Side-chain replacements in a minibinder against a Siphonobacter alanine acetyltransferase

The target was an alanine acetyltransferase from an unclassified Siphonobacter, and the sequence used may represent just one domain of the protein.

Target sequence: MPYSFDPFPVLTTDRLVLRQLTPDDTEDMFSLRSNPELMKYIPRPLALSSNDALVLIEQMNQRTQEQKSIIWGISLRENPALLGFIGFVNLYPEHFRAEVGYMLHGNFHRKGIIREALNQVIRYGFETMHLHTIEAITDPENIASAAVLTQYGFQQEGHFRENRFFNGKFISQINWTLFRSAFLKTTNQE

The site consisted largely of loops near the target's amino terminus, together with neighboring strand and helix residues and a second loop from farther along the chain. Facing it were two helices of a 65-residue minibinder.

Starting binder sequence: DEDLSPEERLERFRKRLARMWKELIRLAEENPNGKDPEIKKEYRKAMRKYLALKAEKYKFKAKNQ

Computed backbone of the complex, before any changes:
Amino acid sequence: MPYSFDPFPVLTTDRLVLRQLTPDDTEDMFSLRSNPELMKYIPRPLALSSNDALVLIEQMNQRTQEQKSIIWGISLRENPALLGFIGFVNLYPEHFRAEVGYMLHGNFHRKGIIREALNQVIRYGFETMHLHTIEAITDPENIASAAVLTQYGFQQEGHFRENRFFNGKFISQINWTLFRSAFLKTTNQE
Amino acid sequence: DEDLSPEERLERFRKRLARMWKELIRLAEENPNGKDPEIKKEYRKAMRKYLALKAEKYKFKAKNQ
Repeated sequence: MPYSFDPFPVLTTDRLVLRQLTPDDTEDMFSLRSNPELMKYIPRPLALSSNDALVLIEQMNQRTQEQKSIIWGISLRENPALLGFIGFVNLYPEHFRAEVGYMLHGNFHRKGIIREALNQVIRYGFETMHLHTIEAITDPENIASAAVLTQYGFQQEGHFRENRFFNGKFISQINWTLFRSAFLKTTNQE
Repeated sequence: DEDLSPEERLERFRKRLARMWKELIRLAEENPNGKDPEIKKEYRKAMRKYLALKAEKYKFKAKNQ
């Protein structure tokens, strides 16, 4: 049952710190969530003001307190500025399952940052939260995310055509799964 | 202090937060799975102080916009 996220867990890599989002991140969050290019494959409204971003940060932290999700802000070790975020957007503790999601500022794309951060989040999920599976859901046109998930060992388990209505269009979803057993095999060989 | 500009006060916040940030990272890396209860206790204290100071900075910044 219960995931304990108190105190909020900080995760690190050689160059990154994954940490709690705070109201001080509001402007960086707004720059992410108001950008149509970054939001292209995320079926949610663009943020229209800094207040929309603040509300989102508060909602994310409230959901973590309620053990429904946990979202890390991504920063370089030397600079607390928010580069993006990553985490378990939905938790299903009765099923030992969680859905991972992420977003990264365009200036940091293609530098391996998402894979580096994803590795730490997945490790936390399997080793600390004792998940059985981690899933991801992507837009079929989001080739970049598909590449990241495939390279990390996620397997496509479903393609749900036009199962969501957003902005006057029916959109599709691909479901991806990573099993704990696949993670453990990789970890044991390192 | 009353003699500091808003930019100077924000820089003082930044410097204090940077020191606290380094301590949080050190504690997190010493206890990466959270299993050492003494380090977890220190981390909780440090996190509370860090978050309180970030909230203080945020309120100051909002008043000076």

All structures and outcomes described here came from computation, and none from measurement. Each mutant carried one replacement in the binder and was compared with the working design, meaning the best design found up to that point. At the outset this was the starting sequence.

The first mutant carried p.Tyr58Leu, in the binder's second helix, where the tyrosine had rested against target Pro23. The replacement was computed to be unfavorable and was not kept. The mutant could not be placed on the target with confidence, so its contacts were unknown. Aromatic rings often stack well against proline, and leucine, although hydrophobic, probably lacked the reach and flat face to do the same.

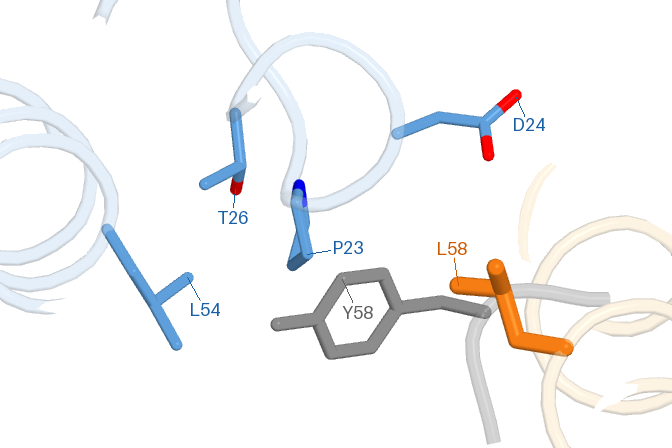
The p.Tyr58Leu replacement near target Pro23, Asp24, Thr26 and Leu54, with the old side chain in gray, the new one in orange and target residues in blue. Here and below, any dashes link polar atoms that lie close in one sampled model; the text follows the consensus of the predictions, so the two can differ.

In the first helix, p.Glu29Phe replaced a glutamate that lay against target Thr12, hydrogen-bonded to it and formed a salt bridge with target Arg77. This mutant was computed to be strongly unfavorable, and the glutamate stayed. No reliable model of the complex emerged. A phenyl ring has neither a charge nor a conventional hydrogen-bonding group, so the loss of both polar interactions was a likely cause.

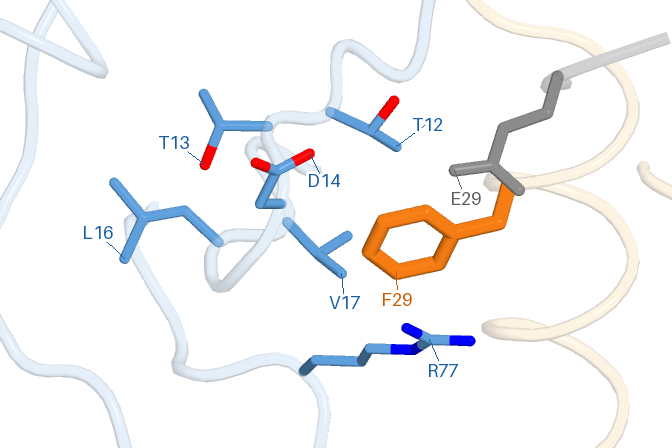
Binder p.Glu29Phe and the surrounding target residues, including Thr12, Val17 and Arg77.

The replacement p.Arg44Ala shortened a side chain in the second helix. The arginine had contacted target Asp6 and Pro7, forming both a salt bridge and a backbone hydrogen bond with Asp6. The computed effect was essentially neutral, and the working design was left as it was. Alanine retained only the contact with Pro7. The bonds to Asp6 apparently contributed little overall, as can happen when charged groups are almost as well satisfied by water as by each other.

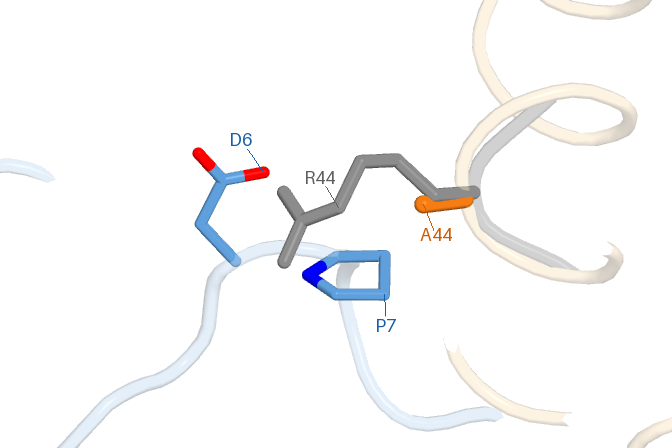
Binder p.Arg44Ala beside target Asp6 and Pro7.

Farther along the same helix, p.Leu51Gln put a polar side chain in place of a leucine that only grazed target Gln20 and Thr22. The computed outcome was unfavorable, so the leucine was retained. The mutant's position on the target was uncertain, and such faint original contacts did not explain the result. The leucine may have supplied a useful nonpolar surface or supported the binder's own structure.

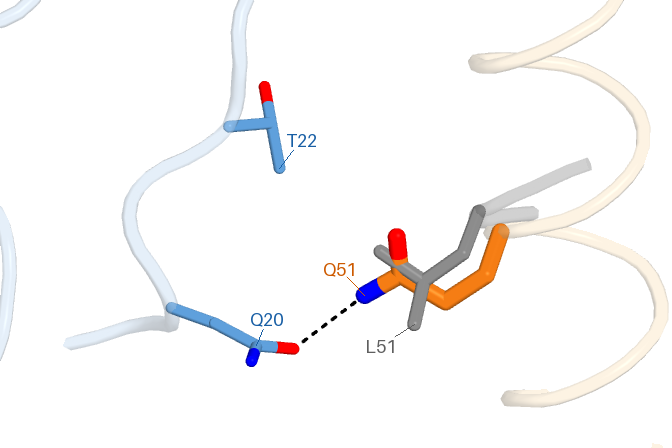
Binder p.Leu51Gln with target Gln20 and Thr22.

With p.Glu29Arg, the charge was reversed at the first-helix position that had engaged target Thr12 and Arg77. The result was computed to be highly unfavorable, and the mutant was set aside. It gave no dependable bound arrangement. Arginine can form hydrogen bonds, but here it would have brought a positive charge toward target Arg77. Together with the phenylalanine mutant, this suggested a need for an acidic group.

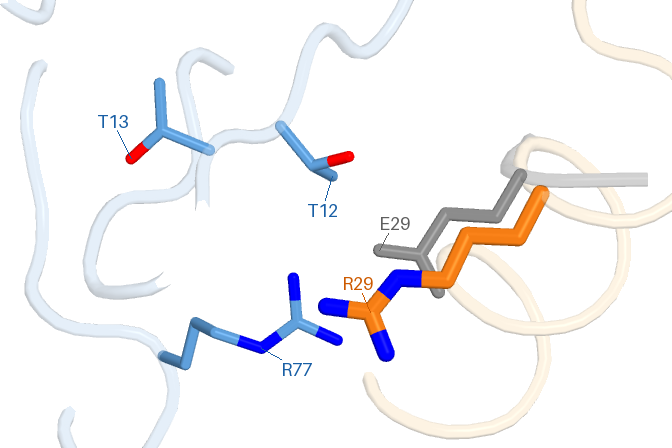
Binder p.Glu29Arg, overlaid on the earlier design's pose, with target Thr12, Thr13 and Arg77.

The next mutant, p.Trp21Ala, removed the indole ring from a first-helix residue that lay across target Val17 and Arg19, both in a strand. Computation rated it very unfavorable, and the tryptophan was kept. The complex could no longer be modelled with confidence. A broad ring can cover both a valine and the long side chain of an arginine, whereas a methyl group cannot, so the tryptophan probably served as an anchor.

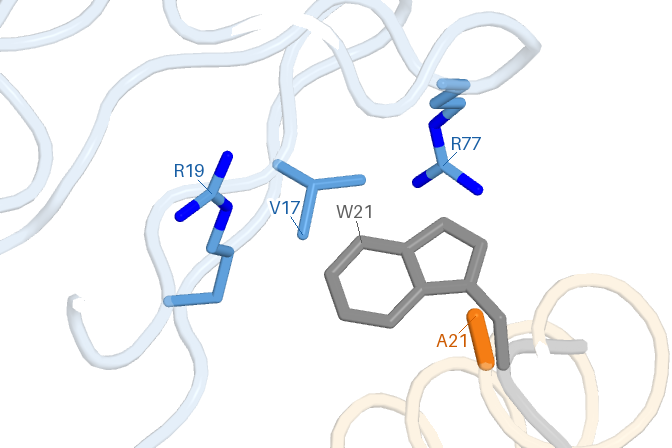
Binder p.Trp21Ala with target Val17, Arg19 and Arg77.

In p.Leu51Ala, the second-helix leucine that brushed target Gln20 and Thr22 was cut back to a methyl group. This was computed to be unfavorable and was not adopted. Again there were no trustworthy contacts to inspect. Since alanine favors helices and adds no polar group, the two mutants at this position suggested that the leucine's hydrophobic bulk mattered, whether to the interface or to the binder's fold.

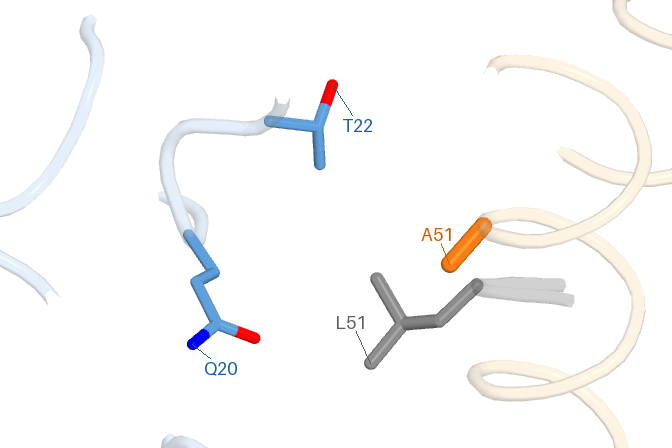
Binder p.Leu51Ala next to target Gln20 and Thr22.

The replacement p.Lys40Arg exchanged one basic residue for another in the second helix, where the lysine had leaned on target Pro7. It was computed to be about neutral, and the working design did not change. The arginine gave up the proline contact and formed a hydrogen bond to the backbone of target Asp6. One modest interaction seemed to have been traded for another of similar value.

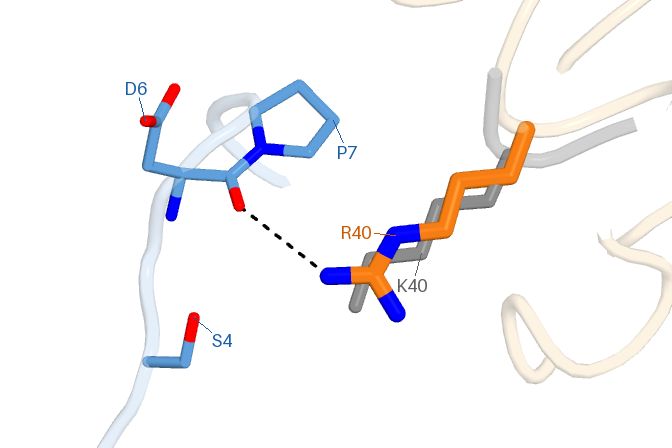
Binder p.Lys40Arg near target Ser4, Asp6 and Pro7.

The same exchange was made later in that helix with p.Lys54Arg. This lysine had touched target Thr22 and formed a salt bridge with target Asp24. Here the computed effect was unfavorable, and the mutant was dropped. Its placement on the target was unreliable. Preserving the positive charge was not enough, perhaps because the larger guanidinium group was hard to accommodate.

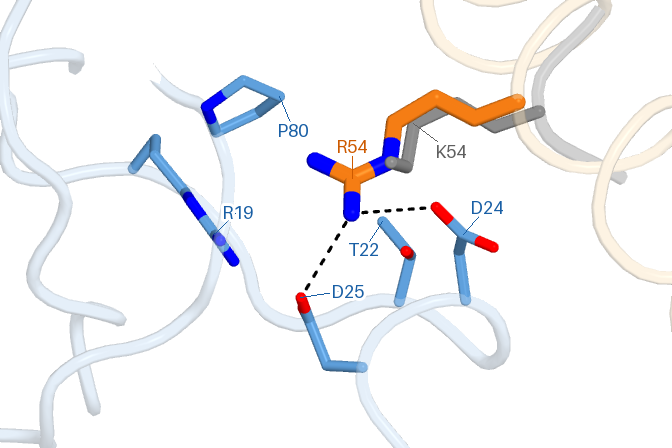
Binder p.Lys54Arg with nearby target residues, including Thr22, Asp24 and Asp25.

Another mutant, p.Lys54Tyr, substituted an aromatic ring for the same lysine beside target Thr22 and Asp24. It was computed to be markedly unfavorable and was also discarded. No well-defined complex was obtained. Tyrosine removed the charge and added rigid bulk, and in view of the arginine result, crowding was a plausible explanation.

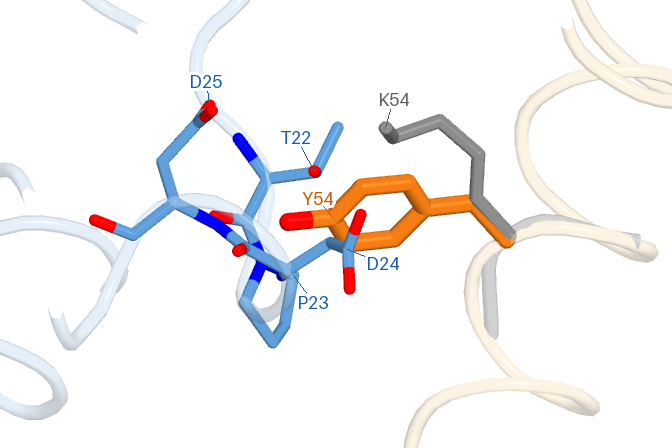
Binder p.Lys54Tyr, superimposed on the earlier design's pose, with target Thr22, Pro23, Asp24 and Asp25.

In the middle of the second helix, p.Met47Gln replaced a methionine that made only glancing contact with target Phe8 and Val10. The replacement was computed to be favorable, and this mutant became the working design. The glutamine settled against Phe8 and hydrogen-bonded to its backbone. Loops often leave backbone groups available for bonding, and glutamine, similar in length to methionine but tipped with an amide, appeared well suited to reach one.

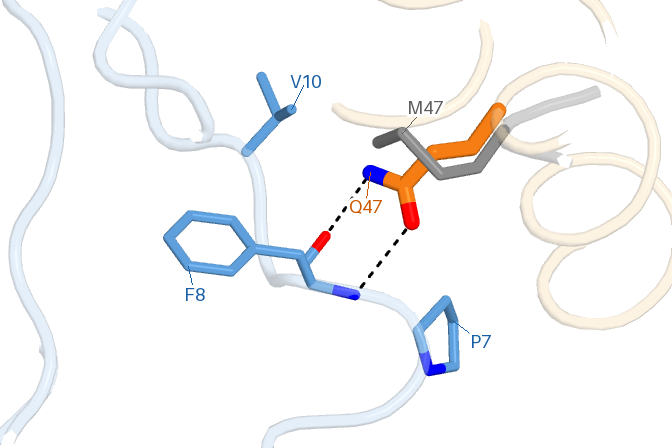
Binder p.Met47Gln with target Pro7, Phe8 and Val10.

On this new background, p.Tyr58Asp placed a short acidic residue where the second-helix tyrosine had met target Pro23. The computed outcome was severely unfavorable, so the tyrosine remained. The mutant had no convincing bound position. Like leucine, aspartate offered no ring to the proline, and it may also have been repelled by the nearby target Asp24.

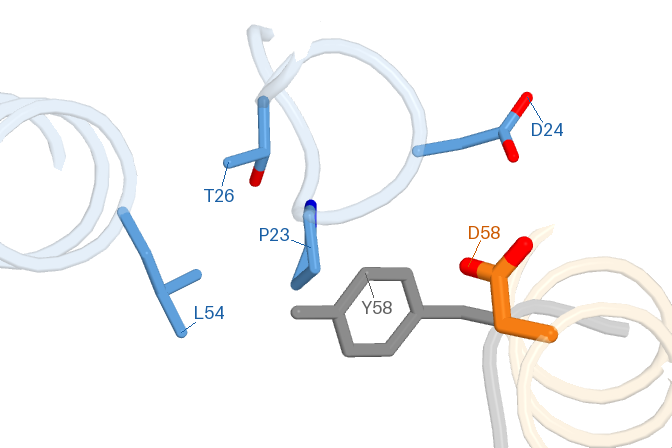
Binder p.Tyr58Asp with target Pro23, Asp24, Thr26 and Leu54.

The replacement p.Arg44Leu introduced a branched hydrophobic residue for the second-helix arginine that had bonded to target Asp6 and touched Pro7. It was computed to be strongly unfavorable and was not carried forward. The complex was too uncertain to yield contacts. Loss of the salt bridge alone was an unlikely cause, because alanine had been tolerated, albeit before Gln47 was introduced. Leucine may have fitted poorly against the loop or shielded Asp6 from water without offering it a partner.

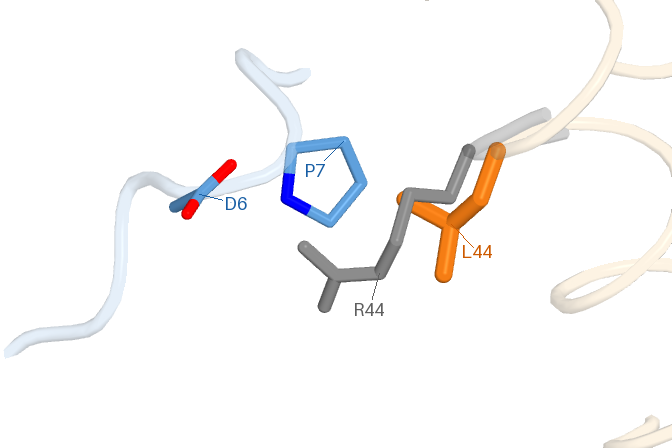
Binder p.Arg44Leu alongside target Asp6 and Pro7.

With p.Lys54Ala, most of another second-helix side chain was removed. In the working design, this lysine contacted target Thr22 and Asp24 and was salt-bridged to the latter. Computation found the replacement favorable, and it joined Gln47 in the working design.

Alanine kept only the contact with Thr22, but its neighbors gained: binder Leu51 now pressed against target Gln20, binder Lys57 against target Asp24, and binder Tyr58 against target Thr26. Meanwhile, binder Tyr43 lost a hydrogen bond to the backbone of target Val10. The small side chain probably let this end of the helix sit closer, which would also account for the results with arginine and tyrosine. That fit seemed to be worth more than the salt bridge.

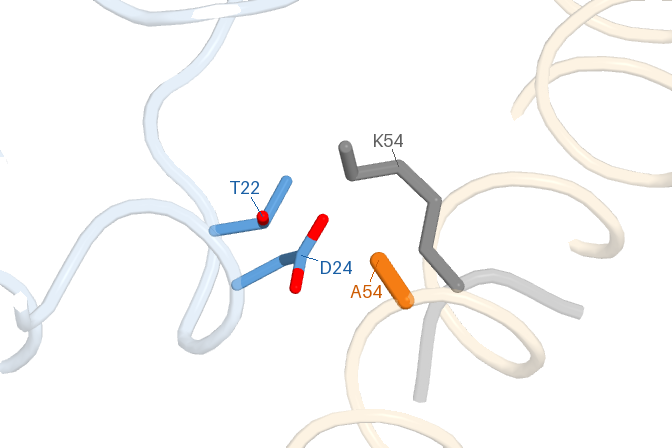
Binder p.Lys54Ala with target Thr22 and Asp24.

The mutant p.Glu29Asp shortened by one methylene group the first-helix acid that engaged target Thr12 and Arg77. Its computed effect was unfavorable, and the glutamate was retained. Aspartate preserved the salt bridge with Arg77 but lost both the hydrogen bond and the packing with Thr12. Elsewhere, binder Arg44 gained a hydrogen bond to the backbone of target Asp6, and binder Tyr43 lost one to the backbone of target Phe8. Charge alone appeared insufficient, with glutamate's length needed to reach both partners.

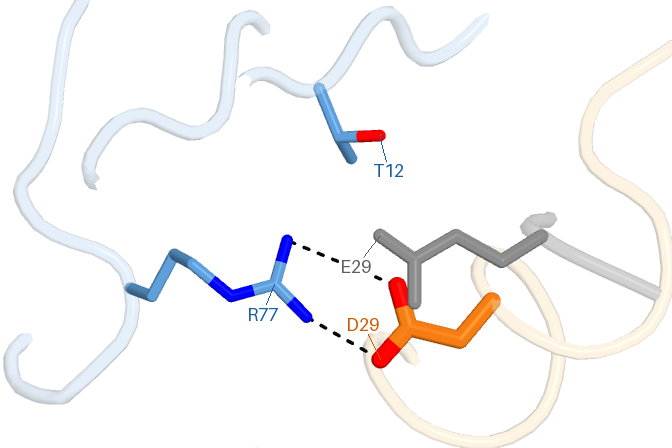
Binder p.Glu29Asp with target Thr12 and Arg77.

In the second helix, p.Tyr43Phe removed the hydroxyl from a tyrosine that lay against target Pro7 and Val10 and hydrogen-bonded to the backbone of target Phe8. The change was computed to be favorable and entered the working design. Phenylalanine kept both packing contacts without the hydrogen bond, and binder Ile25 gained a contact with target Arg77. The ring seemed to be the useful part. With binder Gln47 also bonding to the Phe8 backbone, the hydroxyl may not have repaid the cost of taking it out of water.

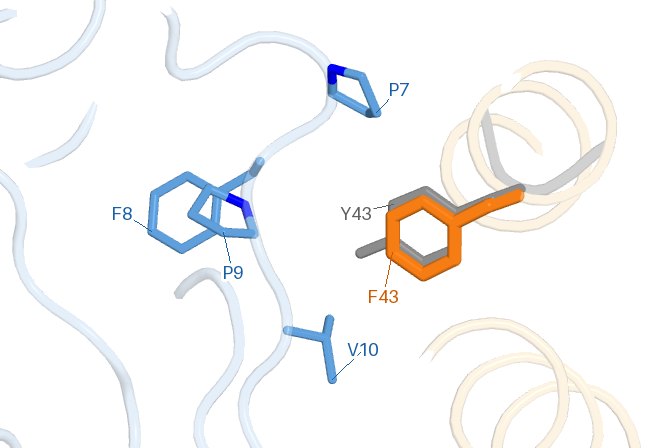
Binder p.Tyr43Phe with target Pro7, Phe8, Pro9 and Val10.

The best design overall therefore combined p.Met47Gln, p.Lys54Ala and p.Tyr43Phe. It was computed to be far more favorable than the starting design, and its interface was predicted with confidence.

Final binder sequence: DEDLSPEERLERFRKRLARMWKELIRLAEENPNGKDPEIKKEFRKAQRKYLALAAEKYKFKAKNQ

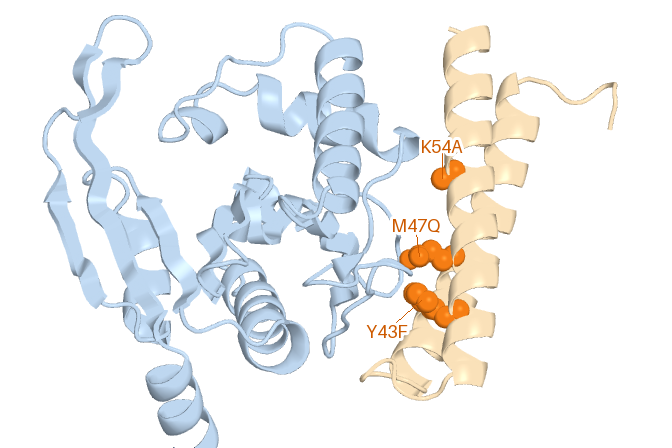
The whole final complex, with the target in pale blue, the binder in pale orange and the side chains that differ from the start as orange spheres.

On the binder's first helix, the predictions favored a large aromatic residue and an acid of sufficient reach. In the final model, Trp21 covered target Val17, Arg19, Ser75, Asn79 and Pro80 and hydrogen-bonded to the backbone of target Arg77, while Glu29 linked target Thr12 and Arg77. Binder Ile25 and Ala28 added packing but were never varied.

On the second helix, the predictions favored Phe43 against target Pro7 and Val10, the amide of Gln47 at the target Phe8 backbone, and the hydrophobic Leu51 against target Gln20. They also favored a small Ala54 at target Thr22 and the ring of Tyr58 over target Pro23, Thr26 and Leu54. Binder Lys57, also untested, supplied the remaining salt bridge to target Asp24. Binder position 40 accepted lysine or arginine, and position 44 arginine or alanine.

The predictions argued against stripping the ring from binder position 21 or 58, shortening or removing the acid at 29, placing leucine at 44, making 51 small or polar, and adding bulk at 54. Overall, this target appeared to prefer close packing and a few well-placed polar bonds to the greatest possible number of salt bridges and hydrogen bonds.